Q: A tryptophan sits among the helices of this site on Ribonuclease VapC. What does a minibinder need to bind there?

The target sequence: MTAAIDTNVLAYAQGVNDPARLSEAEALLRAIGTNAVLPTIVLAELFYVLIRKGRRTHAEARDIVLEWARVIPVLQQRPHWLNAAVELAAAHRLGIWDAAILDAAADAGCELLLSEDMQHGFRWRGVTVVDPFAQPDHPLLERLRAES

The 82-residue starting binder: MRDEDEYDEYEDEEERERRLKSKARFMLLLGPIALGKAKKFKKNPNYDPDEQRKDEERLEKQIRRFREFLEEFERDRRERRR

A: Its first helix lies across that tryptophan, the target's Trp68. All structures and binding effects here are computed estimates that await experimental confirmation. Each round makes swaps in the current lead, the best binder so far, and the residues they touch belong to the target.

Q: The first round is R19K, L29F and I33V. Binder Arg19 grazes Glu60, Leu29 rests on the target's Glu26, Leu29 and Arg30, and Ile33 meets Gly33 and Val71. Could these swaps cost the binder some grip?

A: Yes, the predicted grip loosens sharply, and no reliable pose emerges. Phenylalanine may be too bulky at position 29, but there are no contacts to confirm that.

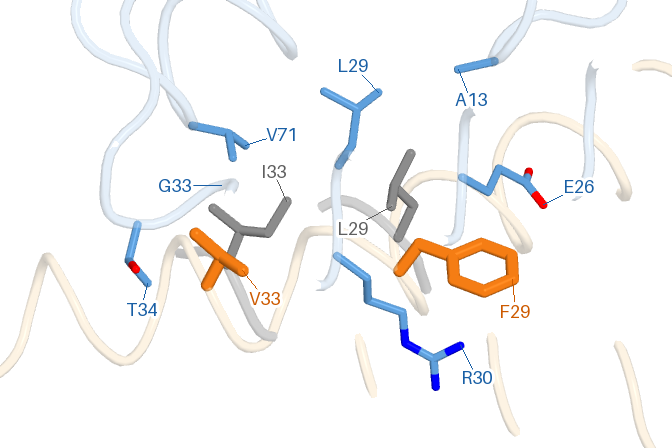
L29F and I33V near target Glu26, Leu29, Arg30 and Val71, with old side chains gray, new ones orange and target residues blue. These views use one predicted model apiece and draw its polar contacts as dashes; only those that persist from model to model count as bonds in the text.

Q: Binder Pro32 and Arg58 make no lasting target contact. True or false: P32E with R58G makes a weaker binder.

A: False, it is predicted to be much stronger, and becomes the current lead. Glu32 forms a salt bridge with target Arg30, while Gly58 stays clear. Binder Arg19 also pairs with Glu60, and Ser22 hydrogen-bonds to Arg56. The new charge pairs plausibly help, as may removing proline from a helix.

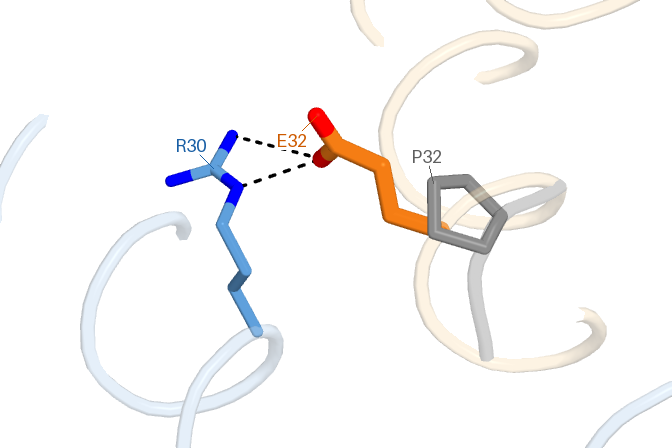
P32E beside target Arg30.

Q: Binder Lys37 touches Thr34 and hydrogen-bonds to Val71's backbone, while Lys40 bonds to Asn35. Would binding be better or worse after K37N and K40Y?

A: Worse, by prediction. Asn37 keeps both contacts, but Tyr40 leaves the target, so the lost bond to Asn35 is the likelier cause.

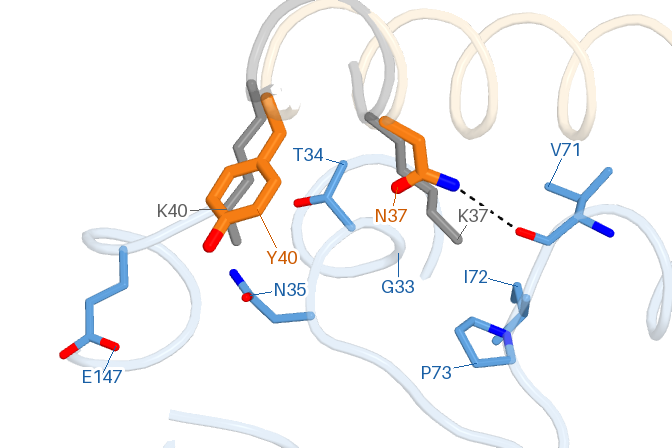
K37N and K40Y near target Thr34, Asn35 and Val71.

Q: Binder Glu4 is off the interface, and Arg25 lies on Leu22 and pairs with Glu26. Does the E4P, R25E variant weaken or strengthen the association?

A: Weakens it, in the model. Glu25 puts a negative charge beside target Glu26, probably turning attraction into repulsion, though Pro4 could also disturb the helix.

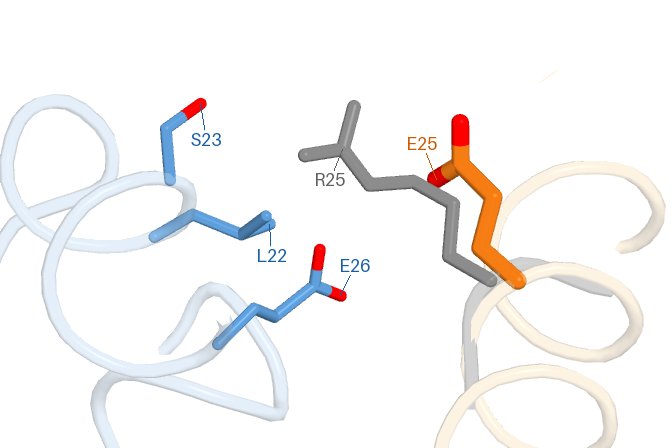
R25E near target Leu22, Ser23 and Glu26.

Q: R25L, F26S and L30Y change that arginine and two more binder residues. Phe26 covers Gln14, Ile64, Glu67 and Trp68, and Leu30 covers Glu67, Trp68 and Val71. Is this variant worth pursuing?

A: No, it is expected to bind far worse. Leu25 only brushes Glu26, while Ser26 and Tyr30 both hydrogen-bond to target Gln14. Those bonds apparently cannot repay the lost salt bridge and phenylalanine packing.

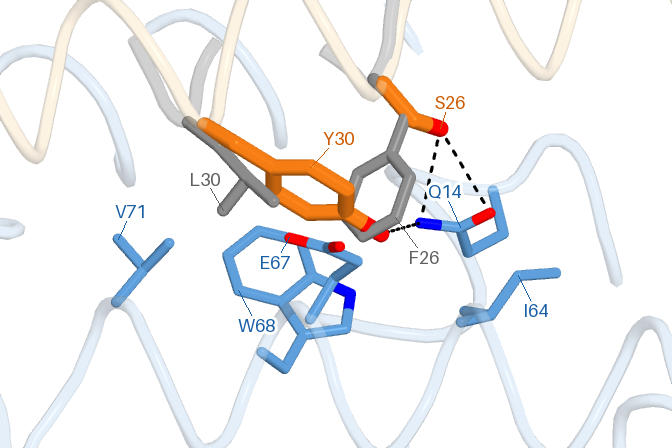
L30Y and F26S near target Gln14, Ile64, Glu67 and Trp68.

Q: E4Y, L29V and L30Y replace the binder's noncontacting Glu4 and its leucines on target Arg30 and Trp68. Could they cost some grip?

A: Yes, the computed grip loosens greatly. Tyr4 touches nothing on the target, Val29 reaches Trp68 but leaves target Leu29, and Tyr30 loses Trp68. The leucines seem to fit this surface better, though their effects cannot be separated.

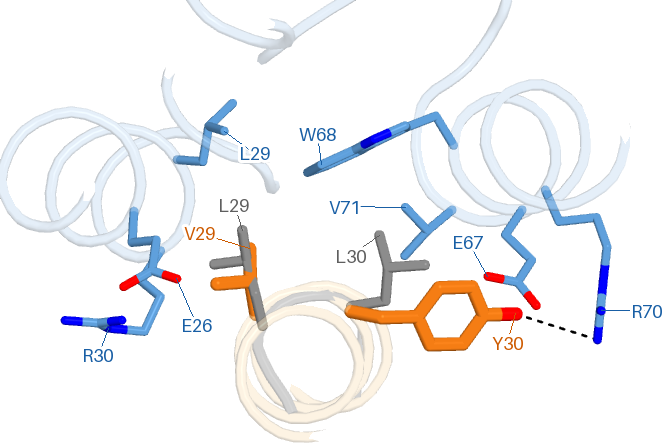
L29V and L30Y near target Leu29, Arg30, Trp68 and Val71.

Q: Binder Arg2 has no partner, Phe26 spans from Gln14 to Trp68, and Ile33 now touches target Leu29, Gly33 and Val71. True or false: R2F, F26L and I33V weaken binding.

A: False; predicted binding barely shifts, and the current lead stays. Phe2 remains unengaged, Leu26 gives up only Gln14, and Val33 only target Leu29. Somewhat smaller hydrophobic side chains appear adequate at both interface positions.

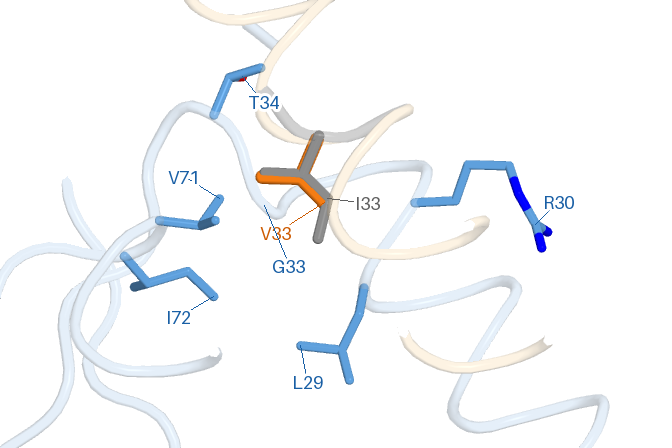
I33V near target Leu29, Gly33 and Val71.

Q: Binder Asp8, Lys23 and Leu59 all lack steady target contacts. Would binding be better or worse after D8N, K23M and L59A?

A: Better, by prediction, and all three carry into the current lead. Only Met23 reaches the target, settling on Ile64, while binder Ser22 gains a bond to Gln14's backbone. Methionine plausibly extends the hydrophobic patch, though no variant isolates it.

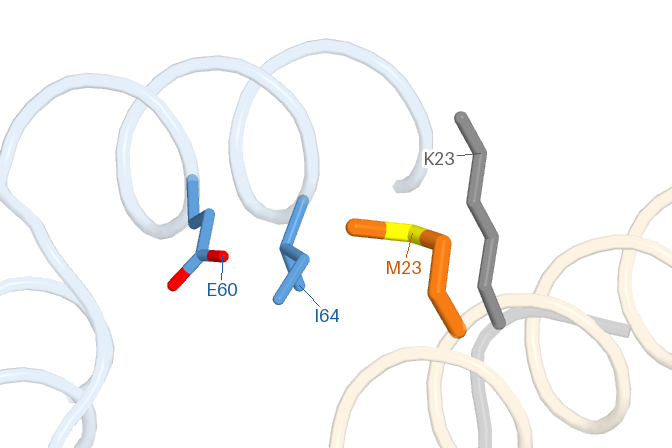
K23M near target Glu60 and Ile64.

Q: Binder Glu15 skims Arg55, Arg25 pairs with Glu26, and Leu29 nestles against target Glu26, Leu29 and Arg30. Do E15G, R25K and L29W weaken or strengthen the association?

A: They weaken it severely in the model, leaving no dependable pose. Crowding by tryptophan at position 29 is a reasonable guess, with no contacts to check it against.

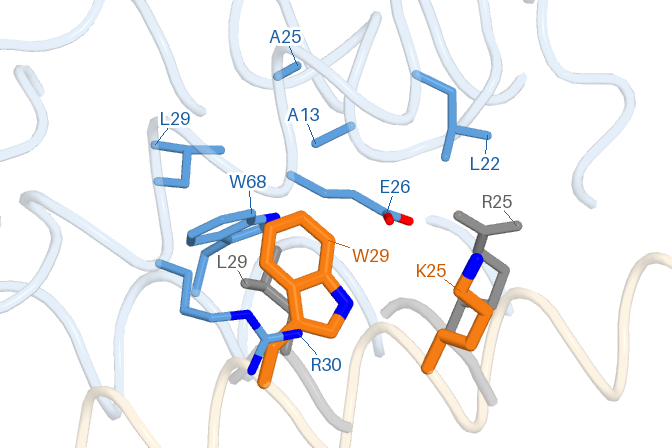
L29W and R25K near target Leu22, Glu26, Leu29 and Trp68.

Q: E15F, R25G and L29F start from those same three residues and contacts. Is that variant worth pursuing?

A: No, predicted binding is far worse. Phe15 leans on Arg55 and Phe29 adds Trp68, but Gly25 loses the target entirely. Glycine removes a salt bridge and may loosen the helix, while the larger ring at 29 may displace its neighbors.

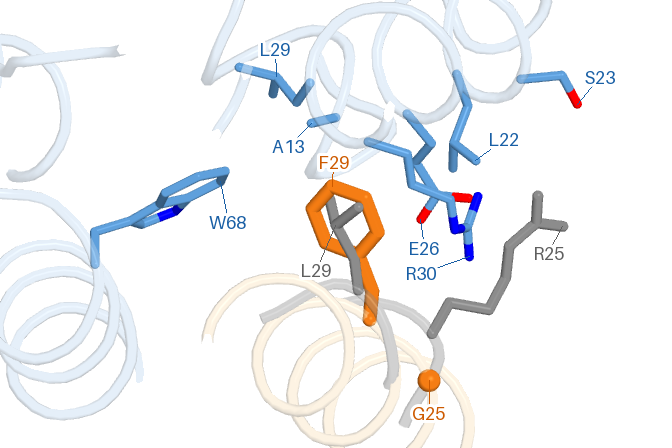
L29F and R25G near target Leu22, Glu26, Arg30 and Trp68.

Q: Binder Met27 touches Glu67, Leu30 sits over Trp68, and Ile33 meets target Leu29, Gly33 and Val71. Could M27N, L30I and I33L cost some grip?

A: No, the modelled grip stays about as before, and the current lead is kept. Asn27 lets go, Ile30 retains leucine's partners, and Leu33 rests on Trp68 and Val71. Similar hydrophobic shapes seem acceptable here, and Met27 looks dispensable.

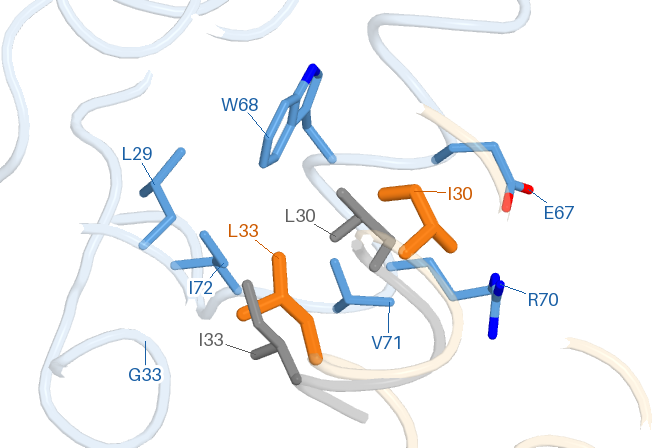
I33L and L30I near target Glu67, Trp68 and Val71.

Q: Binder Phe26 lies against Trp68 and its neighbors, Lys40 bonds to Asn35, and Gln62, on the second helix, bonds to Glu67 and Arg70. True or false: F26Y, K40Q and Q62M weaken binding.

A: True, it is predicted to weaken. Tyr26 loses Glu67 and Trp68, and Gln40 and Met62 keep only glancing contacts. Either an awkward hydroxyl or the missing hydrogen bonds could be responsible.

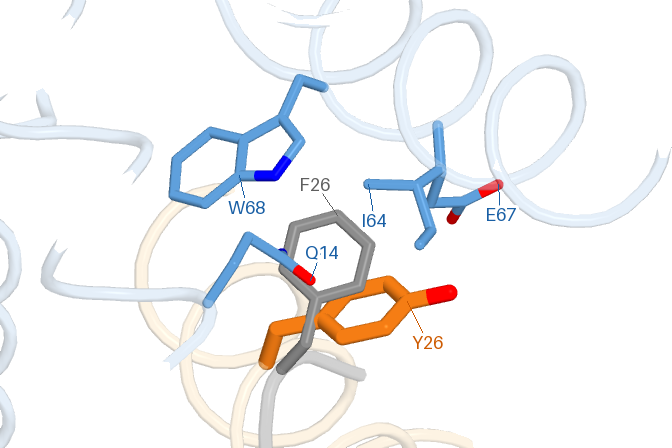
F26Y near target Gln14, Ile64, Glu67 and Trp68.

Q: Binder Arg19 pairs with Glu60, Gly36 grazes Thr34, and Lys37 lies along Thr34 and Val71. Would binding be better or worse after R19G, G36A and K37F?

A: Neither, it is expected to be similar, so the current lead stands. Gly19 loses the salt bridge, Ala36 still grazes Thr34, and Phe37 covers target Gly33, Thr34 and Pro73. The bridge may matter little, or new contacts may offset it.

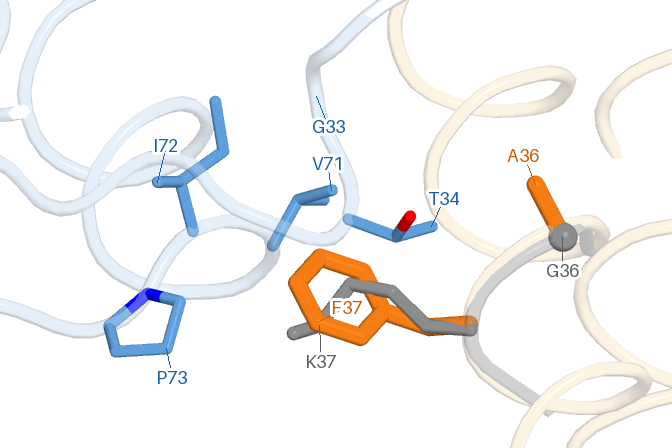
K37F and G36A near target Gly33, Thr34 and Pro73.

Q: R19H, F26H and E32Y alter the binder's salt bridges to Glu60 and Arg30 and its ring on Trp68. Do they weaken or strengthen the association?

A: They weaken it, by prediction. His19 moves to target Arg55 and Arg56, His26 keeps its partners and adds hydrogen bonds, and Tyr32 touches Arg30 without pairing charges. The lost bridges, or a polar ring in a hydrophobic spot, may explain it.

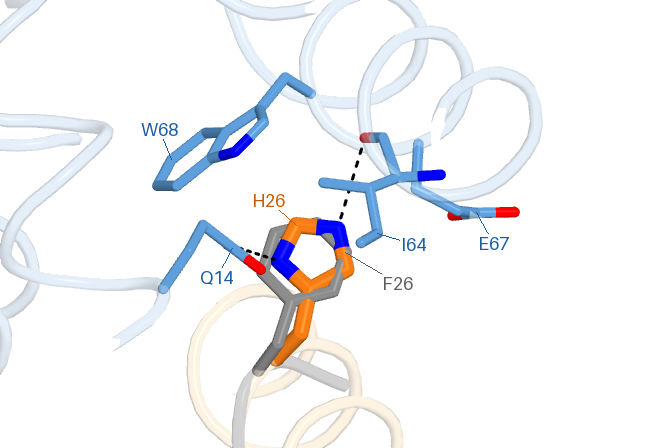
F26H near target Gln14, Ile64, Glu67 and Trp68.

Q: Binder Leu29 contacts target Glu26, Leu29 and Arg30, and Glu32 pairs with that arginine. Is the L29E, E32F variant worth pursuing?

A: No, computed binding is far worse, with no trustworthy pose. Presumably a carboxylate suits neither target Leu29 nor the acidic Glu26, and phenylalanine cannot form the salt bridge.

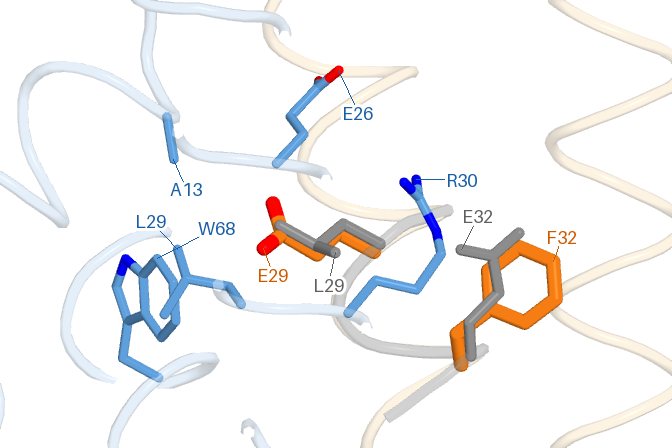
L29E and E32F laid onto the earlier design's pose, near target Glu26, Leu29 and Arg30.

Q: Binder Arg19 bridges to Glu60, and Leu30 covers Glu67, Trp68 and Val71. Could R19Q and L30G cost some grip?

A: Yes, the predicted grip loosens greatly. Gln19 bonds to Arg55's backbone and touches Arg56, while Gly30 loses Trp68 and scarcely reaches anything else. Since losing Arg19 is tolerated in another round, the gap at 30 is the likelier cause.

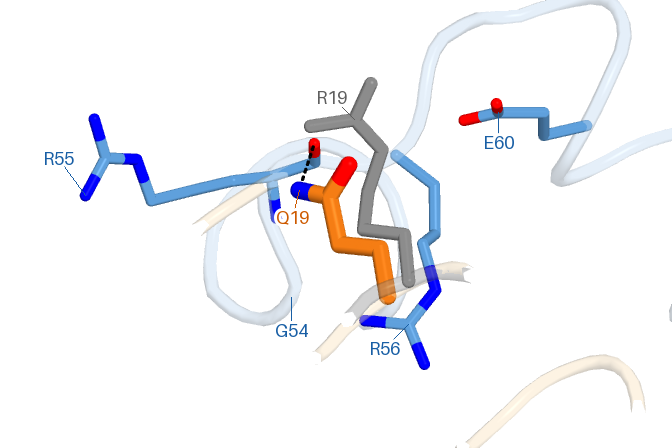
R19Q near target Arg55, Arg56 and Glu60.

Q: Binder Gly36 brushes Thr34, while Lys39 and Asp55 have no steady target partner. True or false: G36A, K39E and D55L make a weaker binder.

A: False, it is predicted to be stronger, and becomes the current lead. Ala36 still only brushes Thr34, and Glu39 and Leu55 stay clear, so their contacts do not explain the gain. Alanine and leucine may steady the binder's helices.

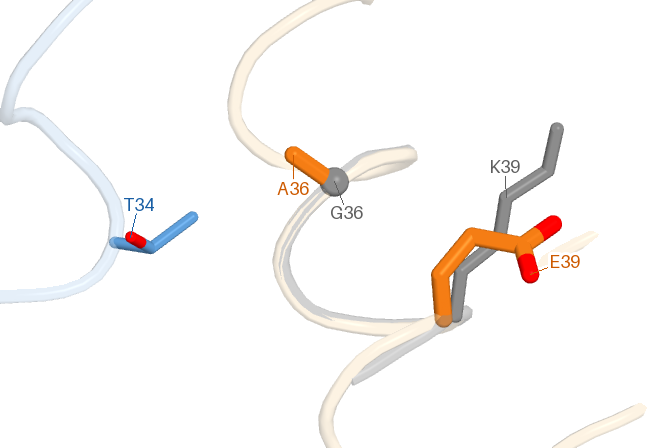
G36A and K39E with target Thr34.

Q: Which design comes out best overall?

A: That one, predicted to bind far better than the start. It carries D8N, K23M, P32E, G36A, K39E, D55L, R58G and L59A.

Its sequence: MRDEDEYNEYEDEEERERRLKSMARFMLLLGEIALAKAEKFKKNPNYDPDEQRKLEEGAEKQIRRFREFLEEFERDRRERRR

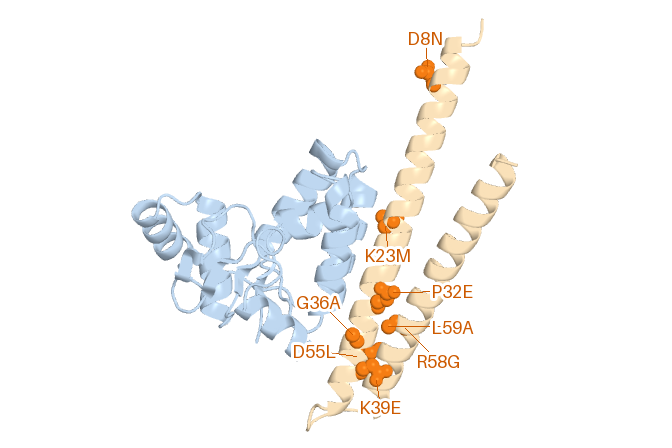
The whole final complex, with the target pale blue, the binder pale orange and side chains that differ from the start as orange spheres.

Q: What does this target want from a binder?

A: The predictions favor a hydrophobic helix face over the target's Leu29, Ile64, Trp68 and Val71. On the binder, that means phenylalanine or leucine at 26, leucine at 29, leucine or isoleucine at 30, a branched hydrophobic residue at 33, and probably methionine at 23. At the edges, they favor binder Arg25 against target Glu26, Glu32 against Arg30, and Lys40 near the loop holding Thr34 and Asn35. Binder positions 19, 27 and 37 look more forgiving.

Because the swaps come in groups, individual preferences are inferences. Still, every variant replacing binder Leu29 is predicted to bind far worse. The predictions also argue against polar side chains at 26, tyrosine or glycine at 30, and giving up the complementary charges at 25 and 32.